Q: The target is a mitogen-activated protein kinase from Neocallimastigaceae: MDIQKEFDNIISKTQGLQAIIVSDKDGVILIQSTNPAFSLNNIDSSLSTSFAVACDQIGKIGLSKNKSITTFYKYHQMIQFNYNPLIITFIADKNANTGYLLNIGNDFEKPLSAIANSIVNSENNNYNNKQ

The starting minibinder is: MIIEIYNPNWEVDDDKIAVIFEFEDDDGDIFYFVAVFDIDDDDKIVKFEFFSNDGKIKEEDFTKKQKKDLRKLNKQLKKLKKKEIK

Structure prediction before any mutation:
């Protein structure tokens, strides 16, 4: 499975979608796909840690499981999906179709679980290979 | 201002920042909680709204503890609000 190529394809075919970022809750970026014309200079680890804390805080109100957070800024919208232990972040133009973007993000829960498991298995193999 | 829950397409004024939480309950029903800020006022949450399939849920329907936890969330909402995408 080549999720990087899938993300590149989705960005090229989806009007207004500028970036897809997969990270863990500590802000370590695992996969990043960006429209070539879009600059991502201001994305840092606090984006993911702020999202993780926000999900935890809103969960305390006891309403339901938080699936995602959408933030509308002056020129962009950002959608972050809670696929623990991973976070998907979409960055899109403010006028992009939010409902369509939500549908795209909801389709990635299962593939991202596979990626999370692959990363854990690779790390365990390296650790277990003592000299 | 009026938010359709069934297939959301949010319209947010240029002088506002909106943070929209999507929830799913055990029955599969989708809920939205919306916090709105003035883009130029770092410390003020202008509006809280909570929406279900049956429409808007009033603020007074939240418990004192839920309201307290929402105010604690303000710090994280400010961090999300401050993320600058250029």
């Amino acid at each position: 499975m080549d999720i990087q190529k899938e993300f590149d394809n989705i960005i090229s075919k989806t009007q207004g979608l500028q970036a897809i970022i997969v990270s863990d809750k500590d802000g370590v970026i695992l996969i990043q796909s960006t429209n070539p014309a879009f600059s991502l200079n201001n994305i840092d680890s606090s984006l993911s840690t702020s999202f993780a804390v926000a999900c935890d805080q809103i969960g305390k109100i006891g309403l339901s499981k938080n699936k995602s957070i959408t933030t509308f800024y002056k020129y962009h919208q950002m959608i972050q999906f809670n696929y623990n232990p991973l976070i998907i972040t979409f960055i899109a133009d403010k006028n992009a179709n939010t409902g369509y973007l939500l549908n795209i993000g909801n389709d990635f829960e299962k593939p991202l679980s596979a990626i999370a498991n692959s990363i854990v298995n690779s790390e365990n193999n390296n650790y277990n290979n003592k000299q | 201002m009026i938010i359709e829950i069934y297939n959301p397409n949010w319209e947010v004024d240029d002088d506002k920042i909106a943070v929209i939480f999507e929830f799913e309950d055990d029955d599969g029903d989708i809920f939205y909680f919306v916090a709105v800020f003035d883009i130029d006022d770092d410390d003020k949450i202008v509006k809280f709204e909570f929406f279900s399939n049956d429409g808007k849920i009033k603020e007074e329907d939240f418990t004192k503890k839920q309201k307290k936890d929402l105010r604690k969330l303000n710090k994280q909402l400010k961090k999300l609000k401050k993320k600058e995408i250029k």

A: All structures and binding outcomes here are computed predictions, not measurements.

Q: In the first trial, does Q66A reduce binding to the target?

A: No, predicted binding holds. Gln66, in the binder's helix, touches target Ile61 and hydrogen-bonds to its backbone. Alanine does neither, so these contacts seem dispensable. The starting sequence remains the working design.

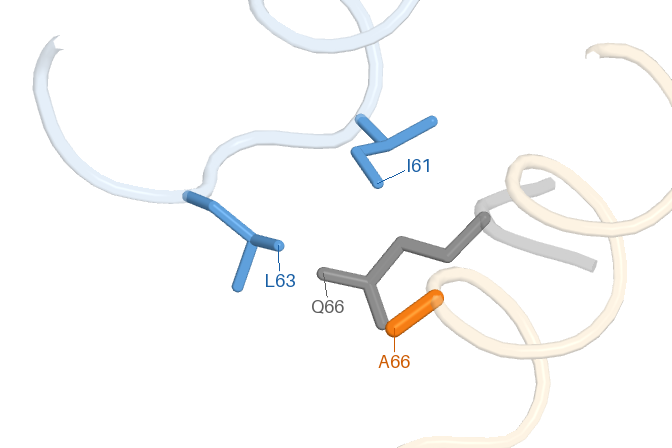
Q66A is shown near target Ile61 and Leu63, with the old side chain gray, the new one orange and target residues blue. Dashes in these pictures mark polar contacts in a single prediction; some don't hold up in repeat predictions, and the text doesn't count them.

Q: Does K86L do anything to binding at all?

A: Not really, it's predicted to be neutral. The binder's terminal lysine only grazes target Phe38 and Ser39, whereas leucine rests against target Tyr73 and His76. The new contacts bring no clear advantage, and Lys86 stays.

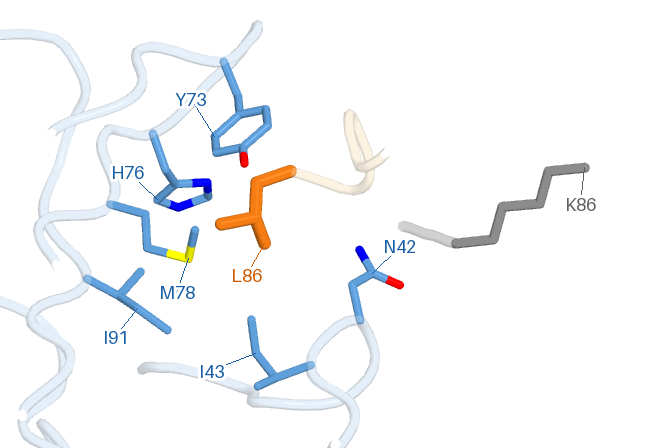
K86L is shown near target Tyr73 and His76, with the old binder overlaid on the new pose.

Q: What's the likely effect of I20T?

A: Likely a loss in binding. Ile20, in the binder's first strand, pairs its backbone with target Thr70 and lays its side chain against target Phe72. With threonine, the binder cannot be placed reliably. A smaller, more polar side chain probably covers that aromatic ring poorly, and Ile20 stays.

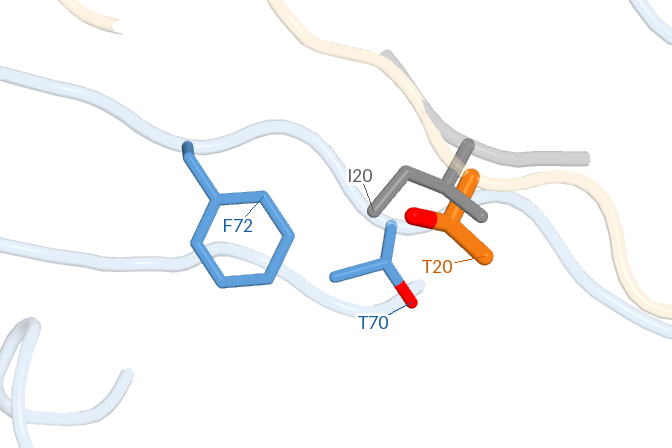
I20T is shown with target Thr70 and Phe72.

Q: Does the I39V+F50M variant weaken or strengthen the association with the target?

A: It does neither in the prediction. The binder's loop residue Ile39 touches target Lys74, and Phe50, in its third strand, touches target Leu63. Neither replacement keeps a lasting contact, suggesting that both positions are peripheral. The pair is set aside.

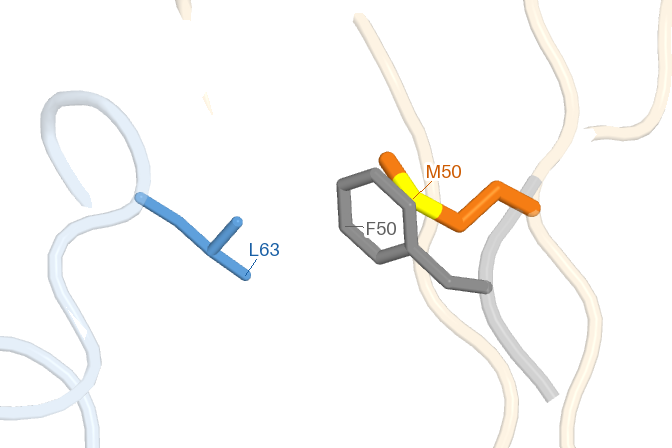
F50M is shown beside target Leu63.

Q: Is W10K+F23Q+D69A harmful or helpful to the complex?

A: Helpful, by the prediction, and this becomes the working design. Lys10 gives up the tryptophan's contact with target Phe72, but the binder's neighboring Pro8 and Asn9 now meet that ring. In the first strand, Phe23 lies against target Ile58 and Ser64 through Asn66, whereas glutamine hydrogen-bonds to Ser64 and Asn66, suiting that polar edge. On the helix, Ala69 settles against target Ile61, which the charged aspartate only brushes. No single change can take the credit.

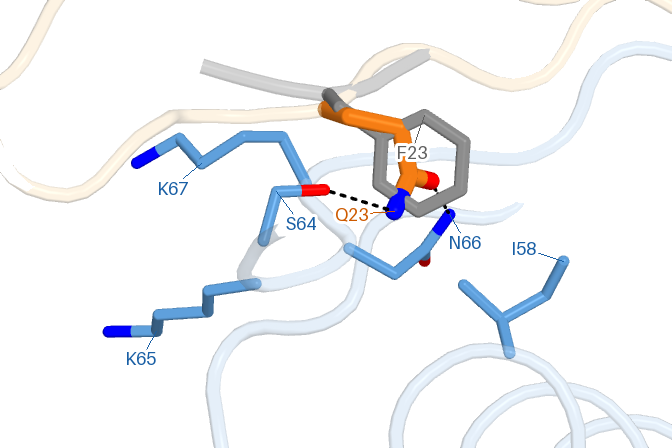
F23Q is shown with target Ile58, Ser64 and Asn66.

Q: Does F21D+E22F reduce binding to the target?

A: Yes, it reduces predicted binding, so both are dropped. Binder Phe21 sits against target Ile58 and Ile69, and aspartate puts a charge on that same greasy surface. Binder Glu22 pairs its backbone with target Lys67 and Ser68, while phenylalanine loses that pairing and touches target Leu102 instead. Either change could be responsible.

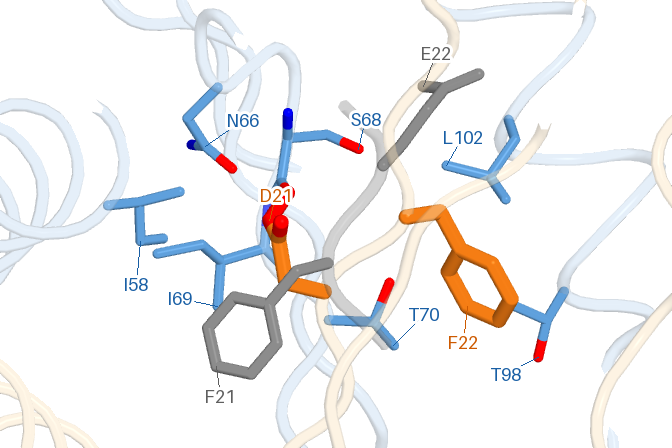
F21D+E22F is shown with target Ile58, Ser68, Ile69 and Leu102.

Q: Does Q23Y+A69G do anything to binding at all?

A: Not really, the modelled effect is neutral. Tyrosine trades the glutamine's hydrogen bonds to target Ser64 and Asn66 for contact with target Leu63, and glycine retains little of the alanine's contact with target Ile61. Neither Gln23 nor Ala69 looks essential, though both stay.

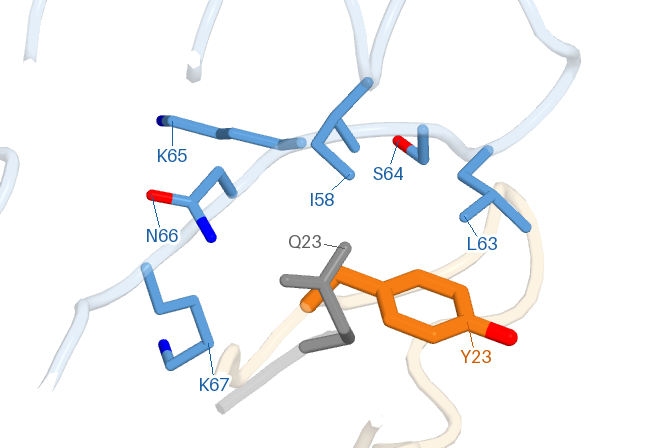
Q23Y is shown with target Leu63, Ser64 and Asn66.

Q: What's the likely effect of F50R+K83L?

A: Likely a gain in binding, and both enter the working design. Binder position 50 has no lasting target contact here, before or after. At the end of the helix, Lys83 only skims target Asn42, Asp44 and Ser46, whereas leucine nestles against Asn42, Ile43, Leu47 and Met78. Binder Lys82 also gains a salt bridge to target Asp44. Covering that mostly hydrophobic patch is a plausible cause, although K83L is not tested alone.

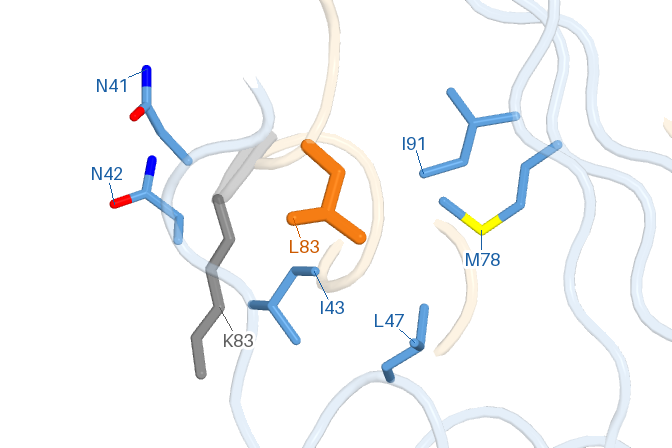
K83L is shown with target Ile43, Leu47 and Met78, with the old binder overlaid on the new pose.

Q: Does the K81R variant weaken or strengthen the association?

A: Neither, as modelled. Both long, positive side chains reach from the binder's helix to target Tyr73, so they appear interchangeable. Lys81 stays.

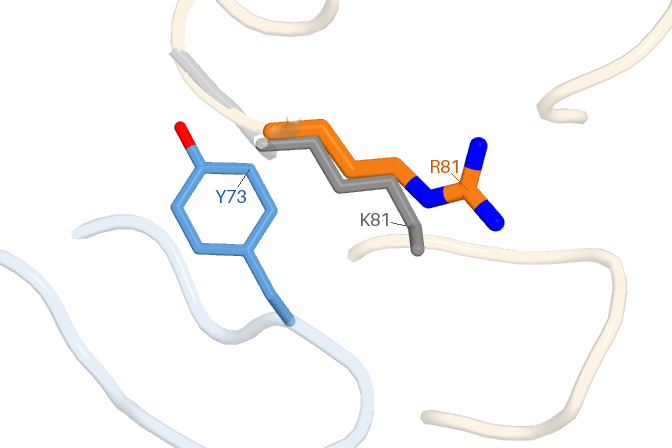
K81R is shown beside target Tyr73.

Q: Is Q23Y on its own harmful or helpful?

A: Neither; it's predicted to be roughly neutral. Binder Gln23 now hydrogen-bonds to target Asn66 and the backbone of Leu63, and tyrosine replaces those bonds with contact against Leu63. This edge seems to accept either arrangement. Gln23 is retained.

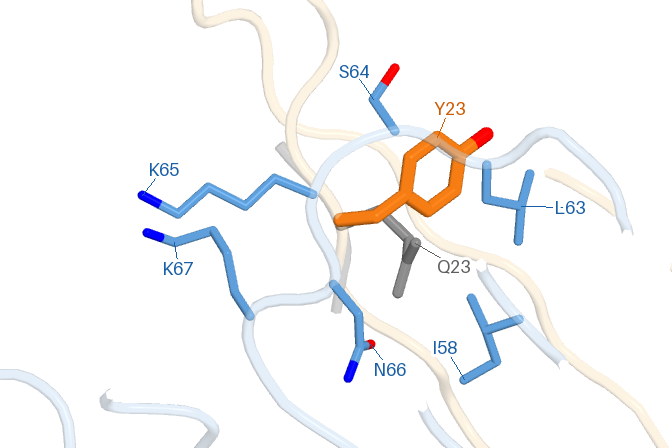
Q23Y is shown with target Leu63 and Asn66.

Q: Does E22P+D25L+L77F reduce binding to the target?

A: Yes, computed binding falls, and none is kept. Proline lacks a backbone amide hydrogen, and binder position 22 loses its pairing with target Lys67 and Ser68. Binder Glu24 also loses its pairing with target Lys65. Leu25 gives up the aspartate's faint contact with target Ser64. On the helix, Phe77 keeps the leucine's contacts with target Ile69 and Tyr73 and adds Ala54 and Thr71. The broken strand pairing is the likeliest cause, though it is not isolated.

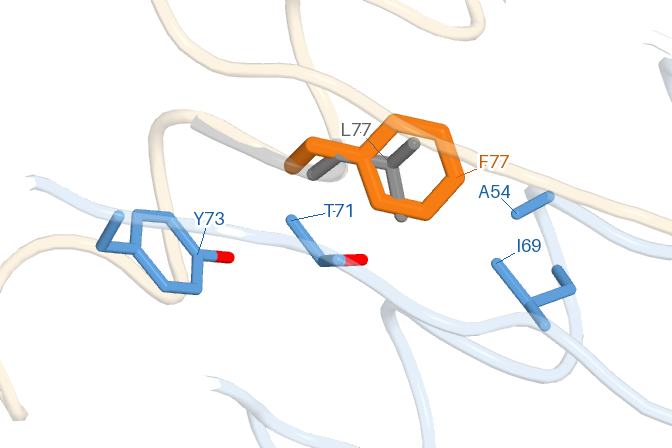
L77F is shown with target Ala54, Ile69, Thr71 and Tyr73.

Q: Does V12F+L73Q+K79E do anything to binding at all?

A: Yes, it greatly weakens predicted binding. The binder's loop residue Val12 touches target Phe72 and Tyr73, and the bulkier phenylalanine holds neither contact. Binder Leu73 lies against Ala54, Gln57 and Ile58 on the target's helix, while polar glutamine retains only Ala54. Binder position 79 just grazes target Ser50 with either charge. The two lost hydrophobic fits probably matter most, and all three changes are discarded.

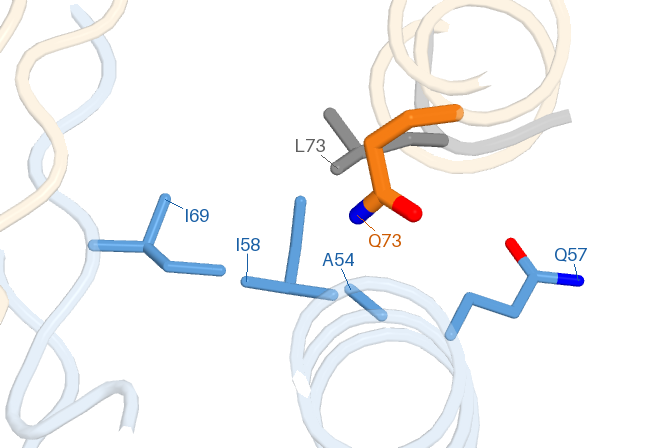
L73Q is shown with target Ala54, Gln57 and Ile58.

Q: What's the likely effect of A18E?

A: Likely a loss in binding. Like alanine, glutamate in this binder strand position pairs with target Phe72 through the backbone and touches its ring. However, binder Asn9 and Val12 lose contact with that ring, so the longer, charged side chain may crowd its neighbors out. Ala18 stays.

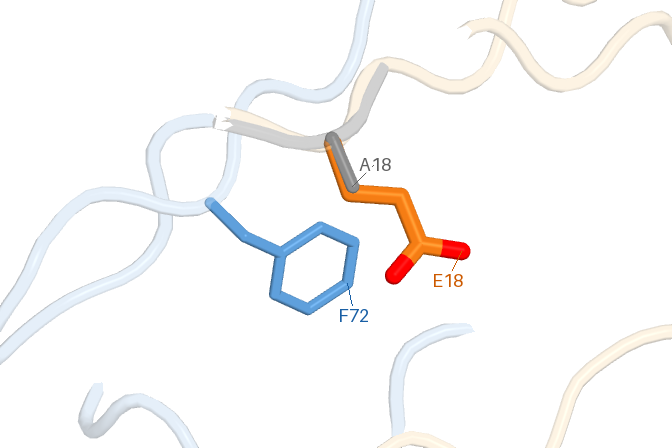
A18E is shown beside target Phe72.

Q: Does the F21N+E24D+K82Q variant weaken or strengthen the association?

A: It weakens it sharply in the prediction, leaving no trustworthy bound arrangement. Beforehand, binder Phe21 covers target Ile58 and Ile69, while Glu24 and Lys82 form salt bridges with target Lys67 and Asp44, respectively. Asparagine is polar, aspartate is shorter and glutamine is uncharged, so each could undermine a contact. None is carried forward.

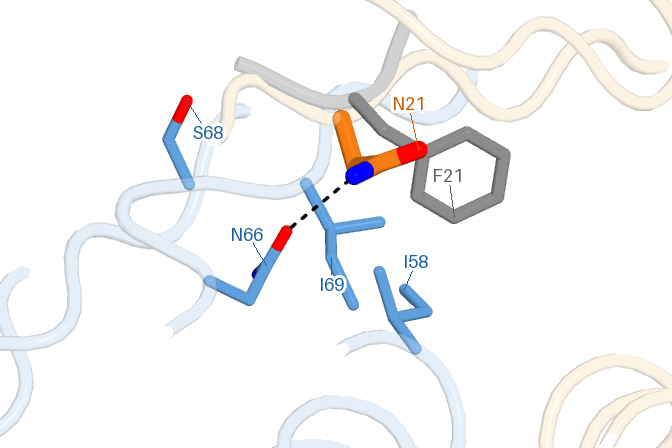
F21N is shown with target Ile58 and Ile69.

Q: Is P8M+I20K harmful or helpful?

A: Predicted to be harmful, so the working design stands. Methionine preserves the loop proline's contact with target Phe72. Lys20 keeps the backbone pairing with target Thr70 but loses the isoleucine's contact with Phe72, and binder Ala18 loses its side-chain contact there too. Together with I20T, this suggests that position 20 needs a hydrophobic side chain, though P8M may contribute.

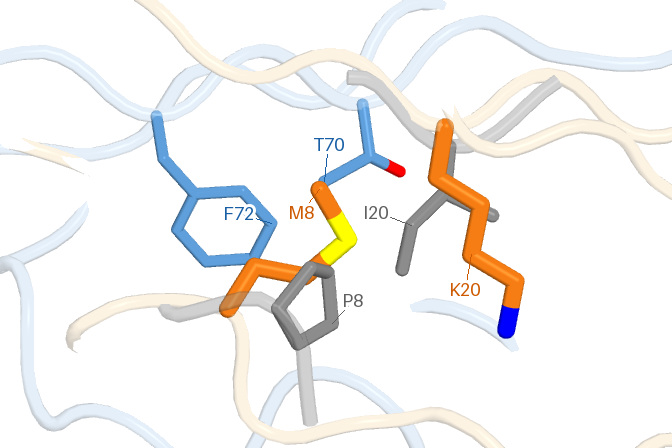
P8M+I20K is shown with target Thr70 and Phe72.

Q: Does N9A reduce binding to the target?

A: No, it increases predicted binding and joins the working design. The binder's loop residue Asn9 touches target Phe72 and Lys94, and alanine keeps only Phe72. Farther away, binder Gln23 and Phe33 gain contact with target Ile58. A small nonpolar group may suit the aromatic ring better, though the contacts don't fully explain the gain.

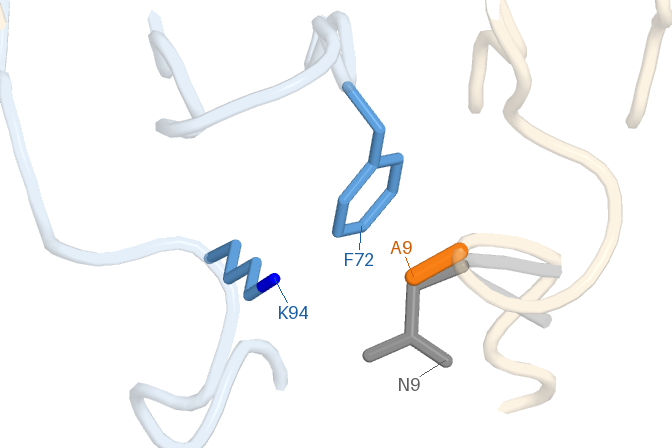
N9A is shown with target Phe72 and Lys94.

Q: Does A18I+K72Q do anything to binding at all?

A: Yes, it weakens modelled binding, and both are dropped. Binder Ile18 keeps the alanine's contacts with target Phe72, and binder Gln72 touches target Gln57 as the lysine does. Elsewhere, binder Val12 loses target Tyr73, and Gln23 loses target Ile58 and Ser64. The cause is unclear, but alongside A18E it hints that position 18 has little spare room.

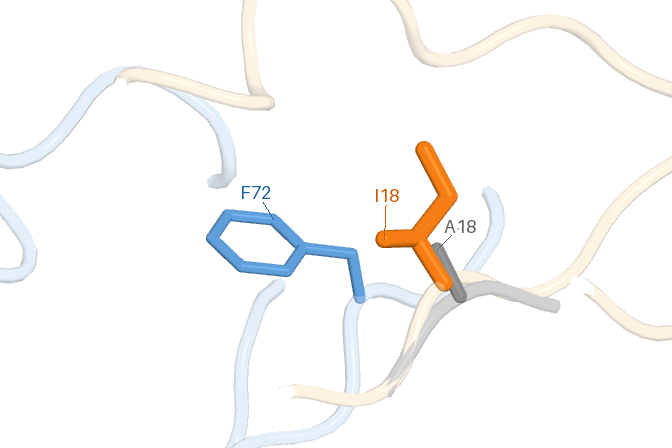
A18I is shown beside target Phe72.

Q: Which design is best overall?

A: The one carrying N9A+W10K+F23Q+F50R+D69A+K83L, which is predicted to bind far better than the start, with a confidently modelled interface: MIIEIYNPAKEVDDDKIAVIFEQEDDDGDIFYFVAVFDIDDDDKIVKFERFSNDGKIKEEDFTKKQKKALRKLNKQLKKLKKLEIK

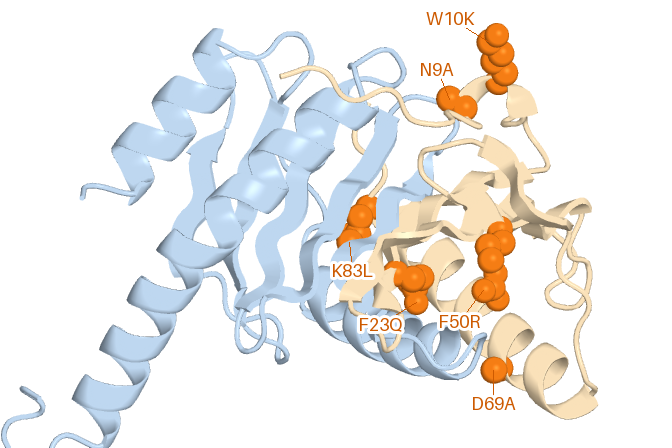
The final complex is shown with the target pale blue, the binder pale orange and the side chains that differ from the start as orange spheres.

Q: What does this target want from a binder?

A: The predictions favor a strand, binder residues 18 to 24, paired backbone to backbone with the target's Lys65 to Phe72. They favor small or compact nonpolar residues around target Phe72, namely binder Ala9, Val12, Ala18 and Ile20, and a large hydrophobic one, Phe21, over target Ile58 and Ile69. On the binder's helix, the preferred designs place Leu73 against target Ala54 and Ile58, and Leu83 by target Ile43. They also retain salt bridges from binder Glu24 to target Lys67 and from Lys82 to target Asp44, though neither is tested alone.

Binder positions 23, 39, 50, 66, 81 and 86 tolerate the substitutions tried. The predictions argue against enlarging position 18 or making position 20 polar. Less directly, since these changes come in combinations, they also disfavor bulk at 12, polar residues at 21 or 73, and anything at 22 that breaks the strand pairing.